Engineer: The target is a WSC domain-containing protein from Kwoniella.

Target sequence: MLPLLLLSTALAAQAINLPRQDSEVSGGQPVYIACVLDTKIPSLTESVAVNVTSREECSSSCSTSWDLAFYRQDTSECYCSPSGDAPTPDEVVYATDDLGNCRSQDDASVEYLHSSYTLQTCKIPPITTPSSTSLSTSSIGCLGSCPNGTQSISVRPEYDGTTDKFQYECGCYDSPADQIEGQKTVCGFGINAIYSKV

Starting binder sequence: MKKREYSDAEIVRALIKAIQALGVDPIDAAEGKNVTPEQMQALYDVVAELSDEEDIEEVFREFMEYIRNIGIREAKRRR

Analyst: All structures and binding effects here are computed, not measured.

Engineer: What does the binder mutation I16Y do?

Analyst: It comes out far ahead in the prediction and becomes the baseline. In helix 1, I16 rests against target Y159. Tyrosine keeps that contact and also reaches G161, so its larger ring probably helps by covering more surface, even though binder R73 loses a salt bridge to target E169.

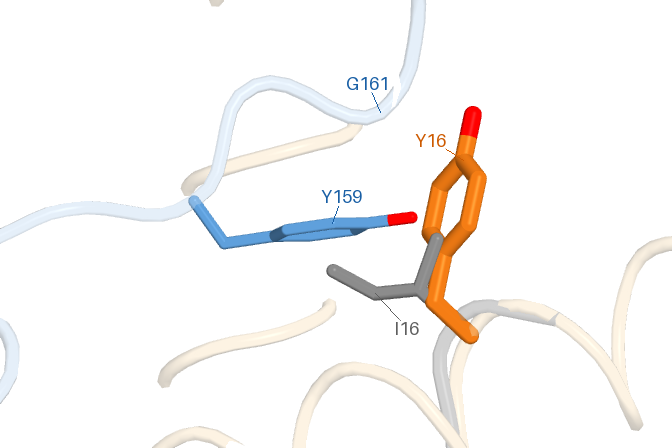
I16Y, with the old side chain gray, the new one orange, and target Y159 and G161 blue. In every panel, a dashed line is a polar contact in that particular model; the text goes by what most predictions agree on, which may be fewer bonds.

Engineer: What about Y16I together with R77K?

Analyst: Predicted affinity is much lower, so Y16 and R77 stay. The reversion gives up target G161, undoing the previous gain. In helix 4, K77 also loses arginine's salt bridge to target D160 and hydrogen bond to T162, at a cost this pair cannot isolate.

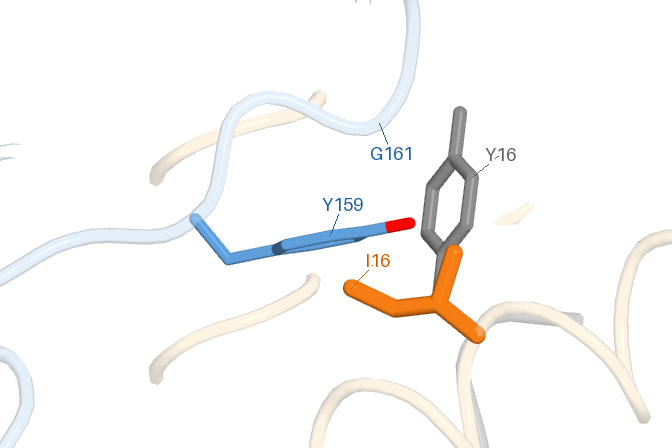
Y16I beside target Y159 and G161.

Engineer: And E65V?

Analyst: The prediction is about level, and the baseline stands. E65, in helix 4, has no steady target contact, and valine only grazes target I124.

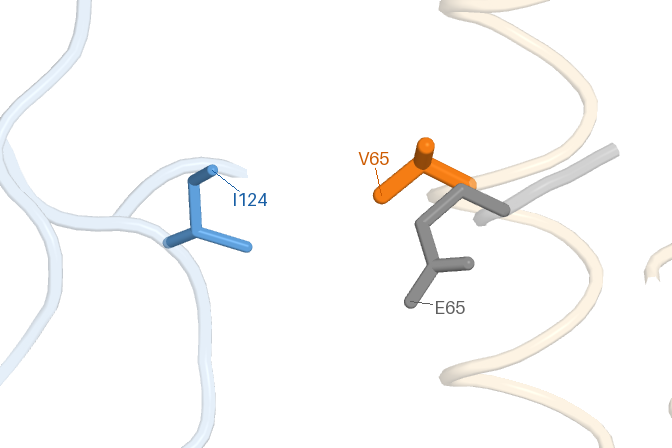
E65V beside target I124.

Engineer: How does R13Y fare?

Analyst: This candidate is far less likely to bind, by the model, and is dropped. R13 in helix 1 lies against target Y159 and F166. A rigid ring may fit worse there than flexible arginine, but the variant cannot be placed reliably on the target.

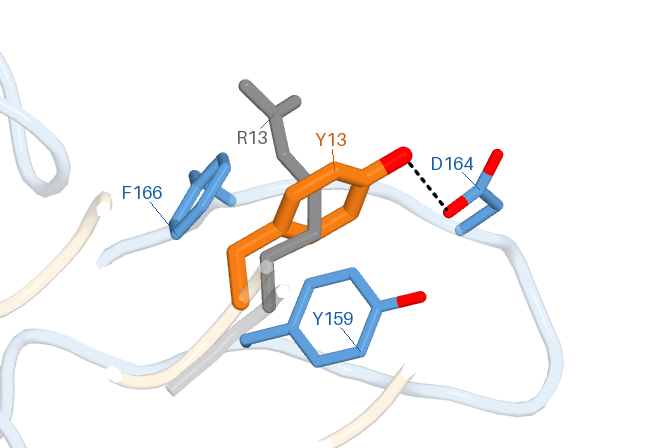
R13Y with target Y159, D164 and F166.

Engineer: What happens with A29V and Y66F?

Analyst: The pair comes out behind in the prediction and is not kept. Position 29, in helix 2, has no steady target contact either way. In helix 4, F66 retains target F189 and G190 and adds Y94 and I191, but loses the hydrogen bond to Y159's backbone. The missing hydroxyl is a plausible cause, though not an isolated one.

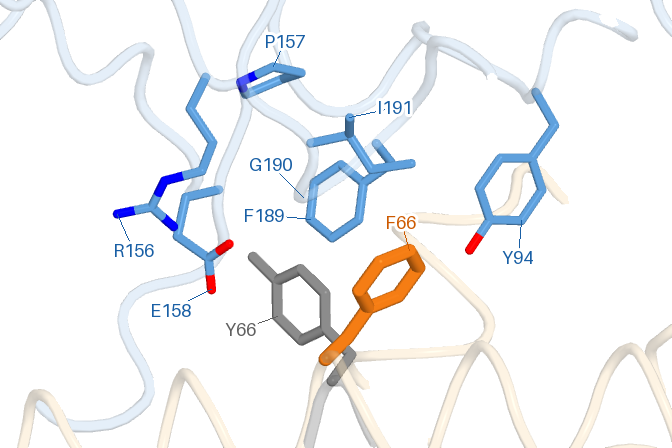
Y66F among target residues including Y94, F189, G190 and I191.

Engineer: What about R73Q?

Analyst: Predicted affinity is essentially unchanged, so R73 stays. This helix 4 arginine forms a salt bridge with target E158 but sits near positively charged R156. Glutamine hydrogen-bonds to E158 instead, so the lost attraction and relieved repulsion may cancel.

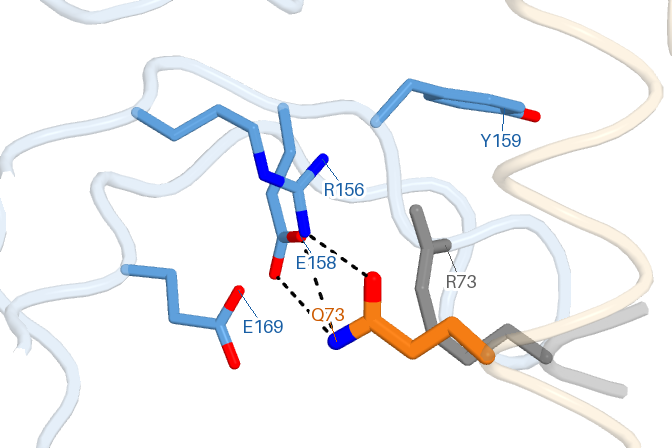
R73Q with target R156, E158, Y159 and E169.

Engineer: And Y16G with R73Y?

Analyst: That is expected to be a much weaker binder, and the baseline holds. Glycine removes the ring that meets target Y159 and G161, while Y73 lacks the charge that pairs with target E158. With no dependable bound structure, their shares are unclear.

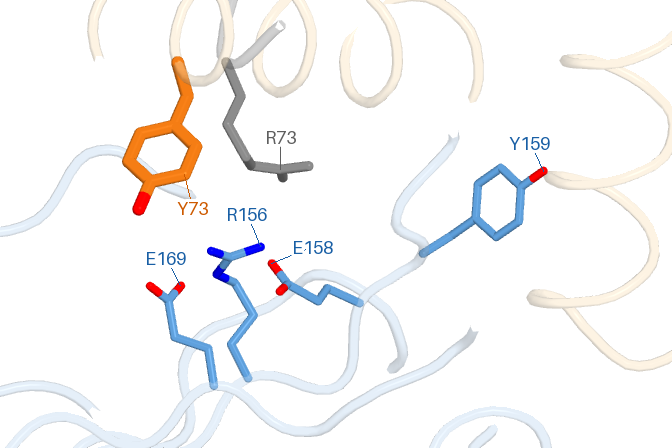
R73Y laid onto the earlier design's pose, near target R156, E158, Y159 and E169.

Engineer: What does A9E do?

Analyst: It falls far behind in the prediction and is discarded. A9 in helix 1 nestles against target D90, F166 and F189. The variant's placement is uncertain, but glutamate probably crowds that space and brings a negative charge beside D90.

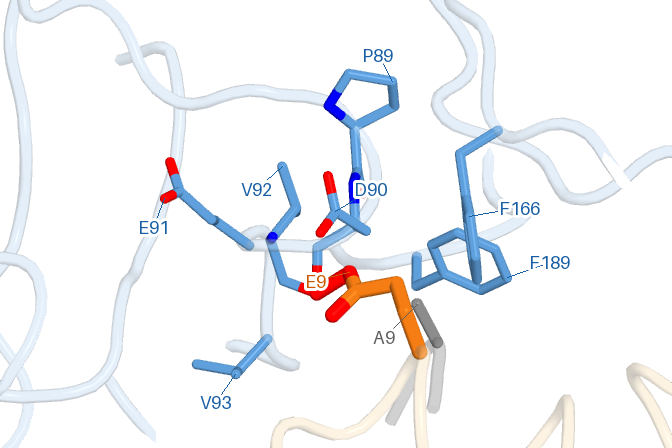
A9E among target residues including D90, F166 and F189.

Engineer: How about A9Y plus N69I?

Analyst: Binding is far less likely, by the model, so neither carries forward. N69 in helix 4 only brushes target P125, whereas A9 sits snugly against the target. Crowding by tyrosine seems the likelier cause, although no trustworthy complex emerges to show it.

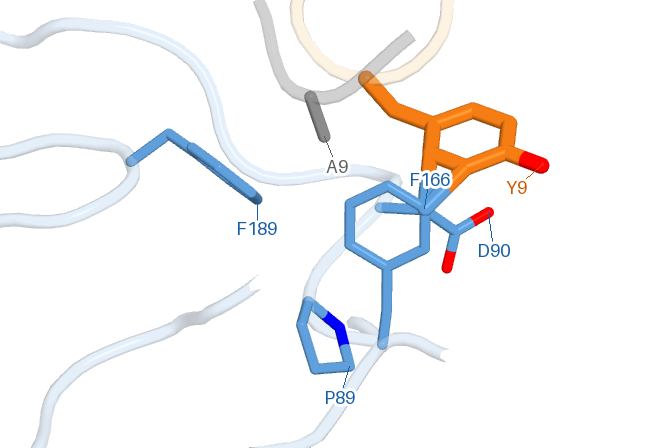
A9Y with target P89, D90, F166 and F189.

Engineer: What about R4F with K17E?

Analyst: Predicted affinity is far lower, leaving the baseline in place. R4, in the binder's opening loop, touches target L37 and V93 and pairs with D107, while K17 in helix 1 pairs with target D164. Both positive charges go, and E17 may repel D164, but the variant's own contacts are unresolved.

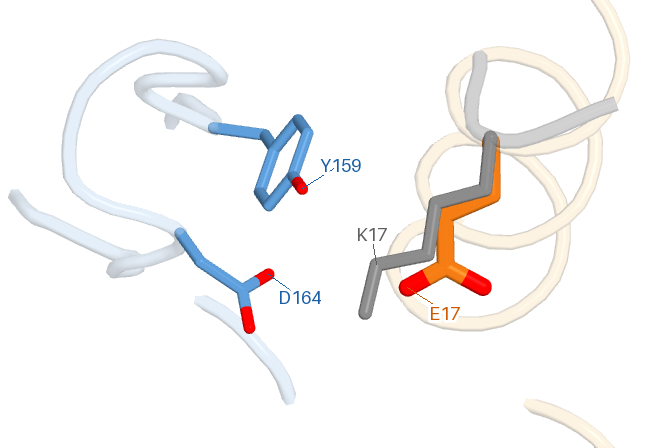
K17E beside target Y159 and D164.

Engineer: And R13V with E74D?

Analyst: This candidate is expected to be a far weaker binder and is set aside. V13 still meets target Y159 and F166, perhaps less fully. In helix 4, E74 skims target G161 and T162, whereas D74 sits against G161 and hydrogen-bonds to T162 but approaches negatively charged D160. Either mutation could be responsible.

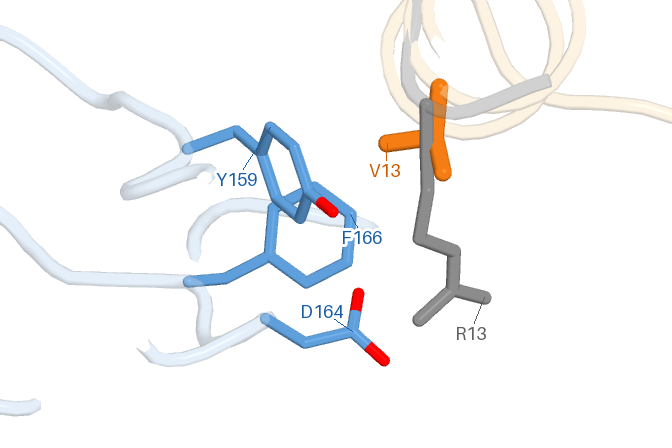
R13V with target Y159, D164 and F166.

Engineer: How do A9I and Y16T fare together?

Analyst: They come out far behind in the prediction, and both are dropped. Branched isoleucine may overfill the space by target D90, F166 and F189, while threonine lacks the ring that spans target Y159 and G161. No reliable arrangement is found to check either idea.

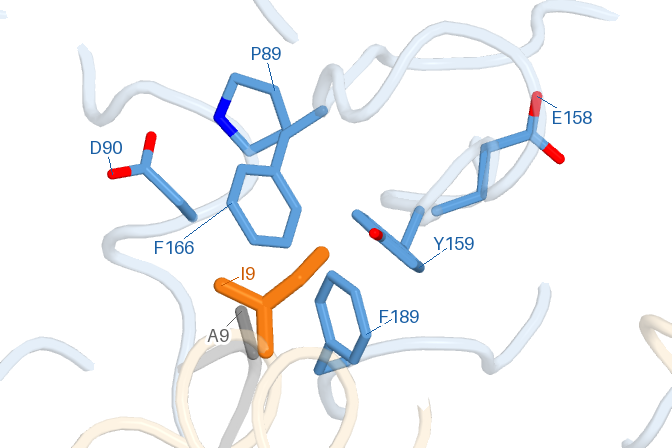
A9I laid onto the earlier design's pose, near target residues including D90, F166 and F189.

Engineer: What about A9G with Y66Q?

Analyst: Predicted affinity is higher, and both join Y16 in the baseline. G9 only lightly touches alanine's former neighbours. Q66 trades the hydrogen bond to target Y159's backbone for bonds to Y94 and the backbone of F189. Binder S7 also gains contact with target E91, and binder I70 with target Y159. Smaller side chains may let the helices settle closer, but neither mutation can be credited alone.

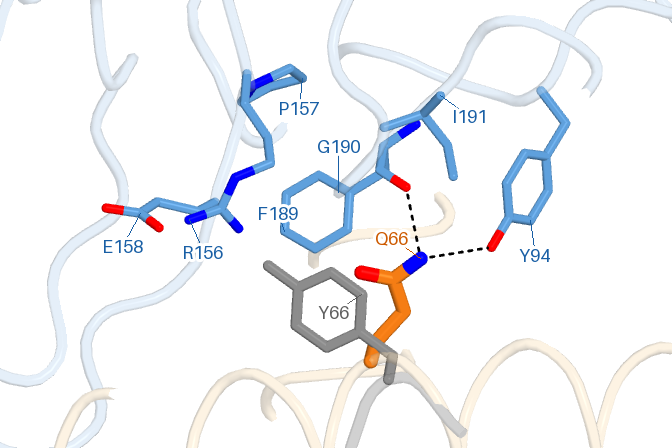
Y66Q among target residues including Y94, F189 and G190.

Engineer: And G9H with V59W?

Analyst: The pair is much less likely to bind, by the model, so the baseline stays. H9 presses against target D90, P157, E158, F166 and F189. In helix 4, V59 scarcely reaches target R103, whereas W59 lies against it and Y94. Binder E62 loses its salt bridge to R103, suggesting that the added bulk disturbs the fit despite the new contacts.

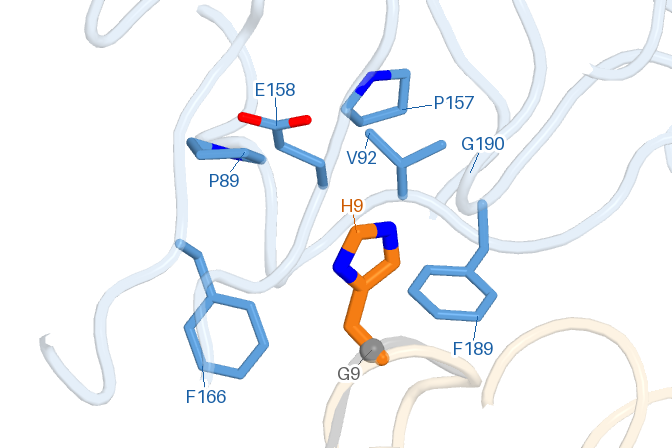
G9H among target residues including P157, E158, F166 and F189.

Engineer: What happens with V59L and E65V?

Analyst: This candidate is expected to be a stronger binder and becomes the baseline. L59 exchanges valine's faint contact with target R103 for packing against Y94, which binder F63 now also meets. V65 rests on target I124, where glutamate had no steady partner. Added hydrophobic contact plausibly helps. E65V alone changes little, which points toward L59, but that comparison uses a different baseline.

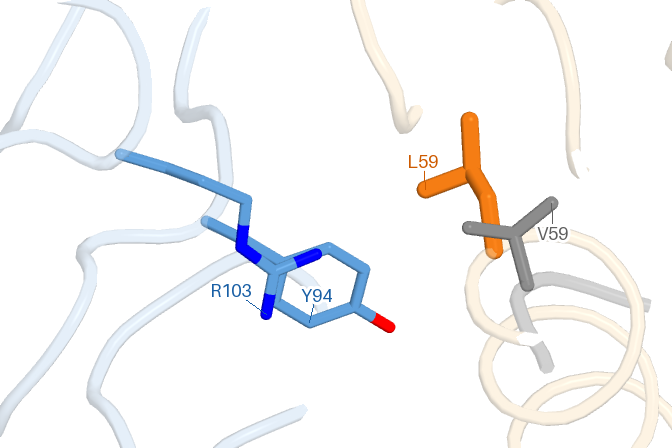
V59L beside target Y94 and R103.

Engineer: How about D8I with K17A?

Analyst: Predicted affinity is much lower, and neither is kept. In helix 1, I8 retains target V93 and Y94 and adds F189, but loses aspartate's hydrogen bond to Y94's backbone. A17 gives up the salt bridge to target D164, and binder K3 loses its own to target D38. These polar losses may together outweigh the extra packing.

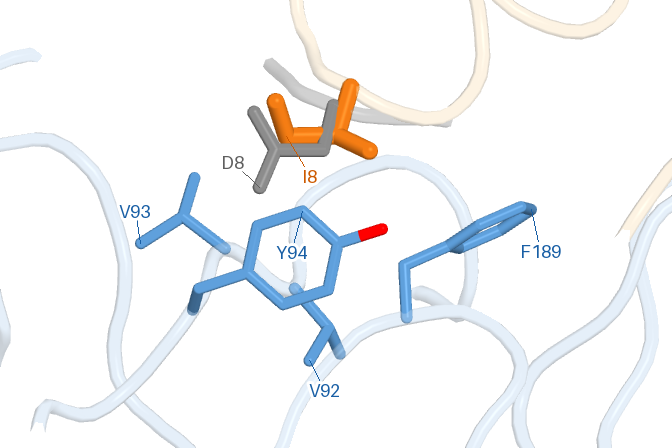
D8I with target V92, V93, Y94 and F189.

Engineer: Which design is best overall?

Analyst: The one carrying A9G, I16Y, V59L, E65V and Y66Q. It comes out far ahead of the start in the prediction, with a confidently modelled interface.

Final sequence: MKKREYSDGEIVRALYKAIQALGVDPIDAAEGKNVTPEQMQALYDVVAELSDEEDIEELFREFMVQIRNIGIREAKRRR

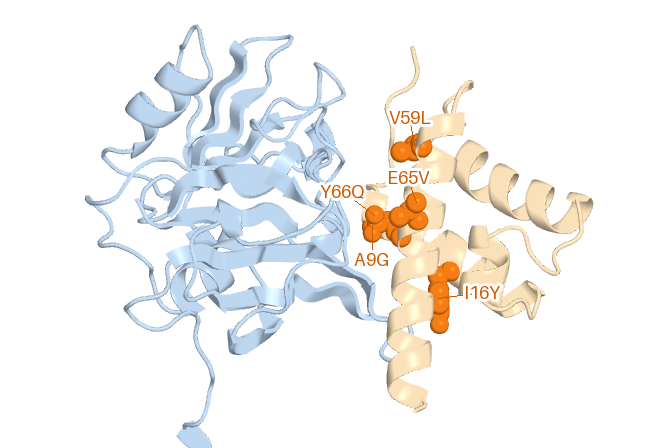
The whole final complex, with the target pale blue, the binder pale orange, and side chains that differ from the start as orange spheres.

Engineer: What does this target want from a binder?

Analyst: The predictions favor helices 1 and 4 covering target Y94, Y159, F166 and F189. The clearest preferences, from single mutations, are binder Y16 over isoleucine and R13 over tyrosine, both against target Y159. Binder position 9 is best kept tiny, and in the final design G9 makes a backbone hydrogen bond with target D90.

Paired mutations suggest a hydrogen-bonding side chain at binder position 66, and moderate hydrophobic ones at 59 and perhaps 65, facing target Y94 and I124 respectively. They also support keeping binder D8 for its hydrogen bond, and binder K17, E62 and R77 opposite target D164, R103 and D160. Binder position 73 tolerates glutamine.

The predictions favor avoiding bulk or negative charge at binder position 9, smaller side chains at 16, and trades of hydrogen bonds or salt bridges for extra packing alone.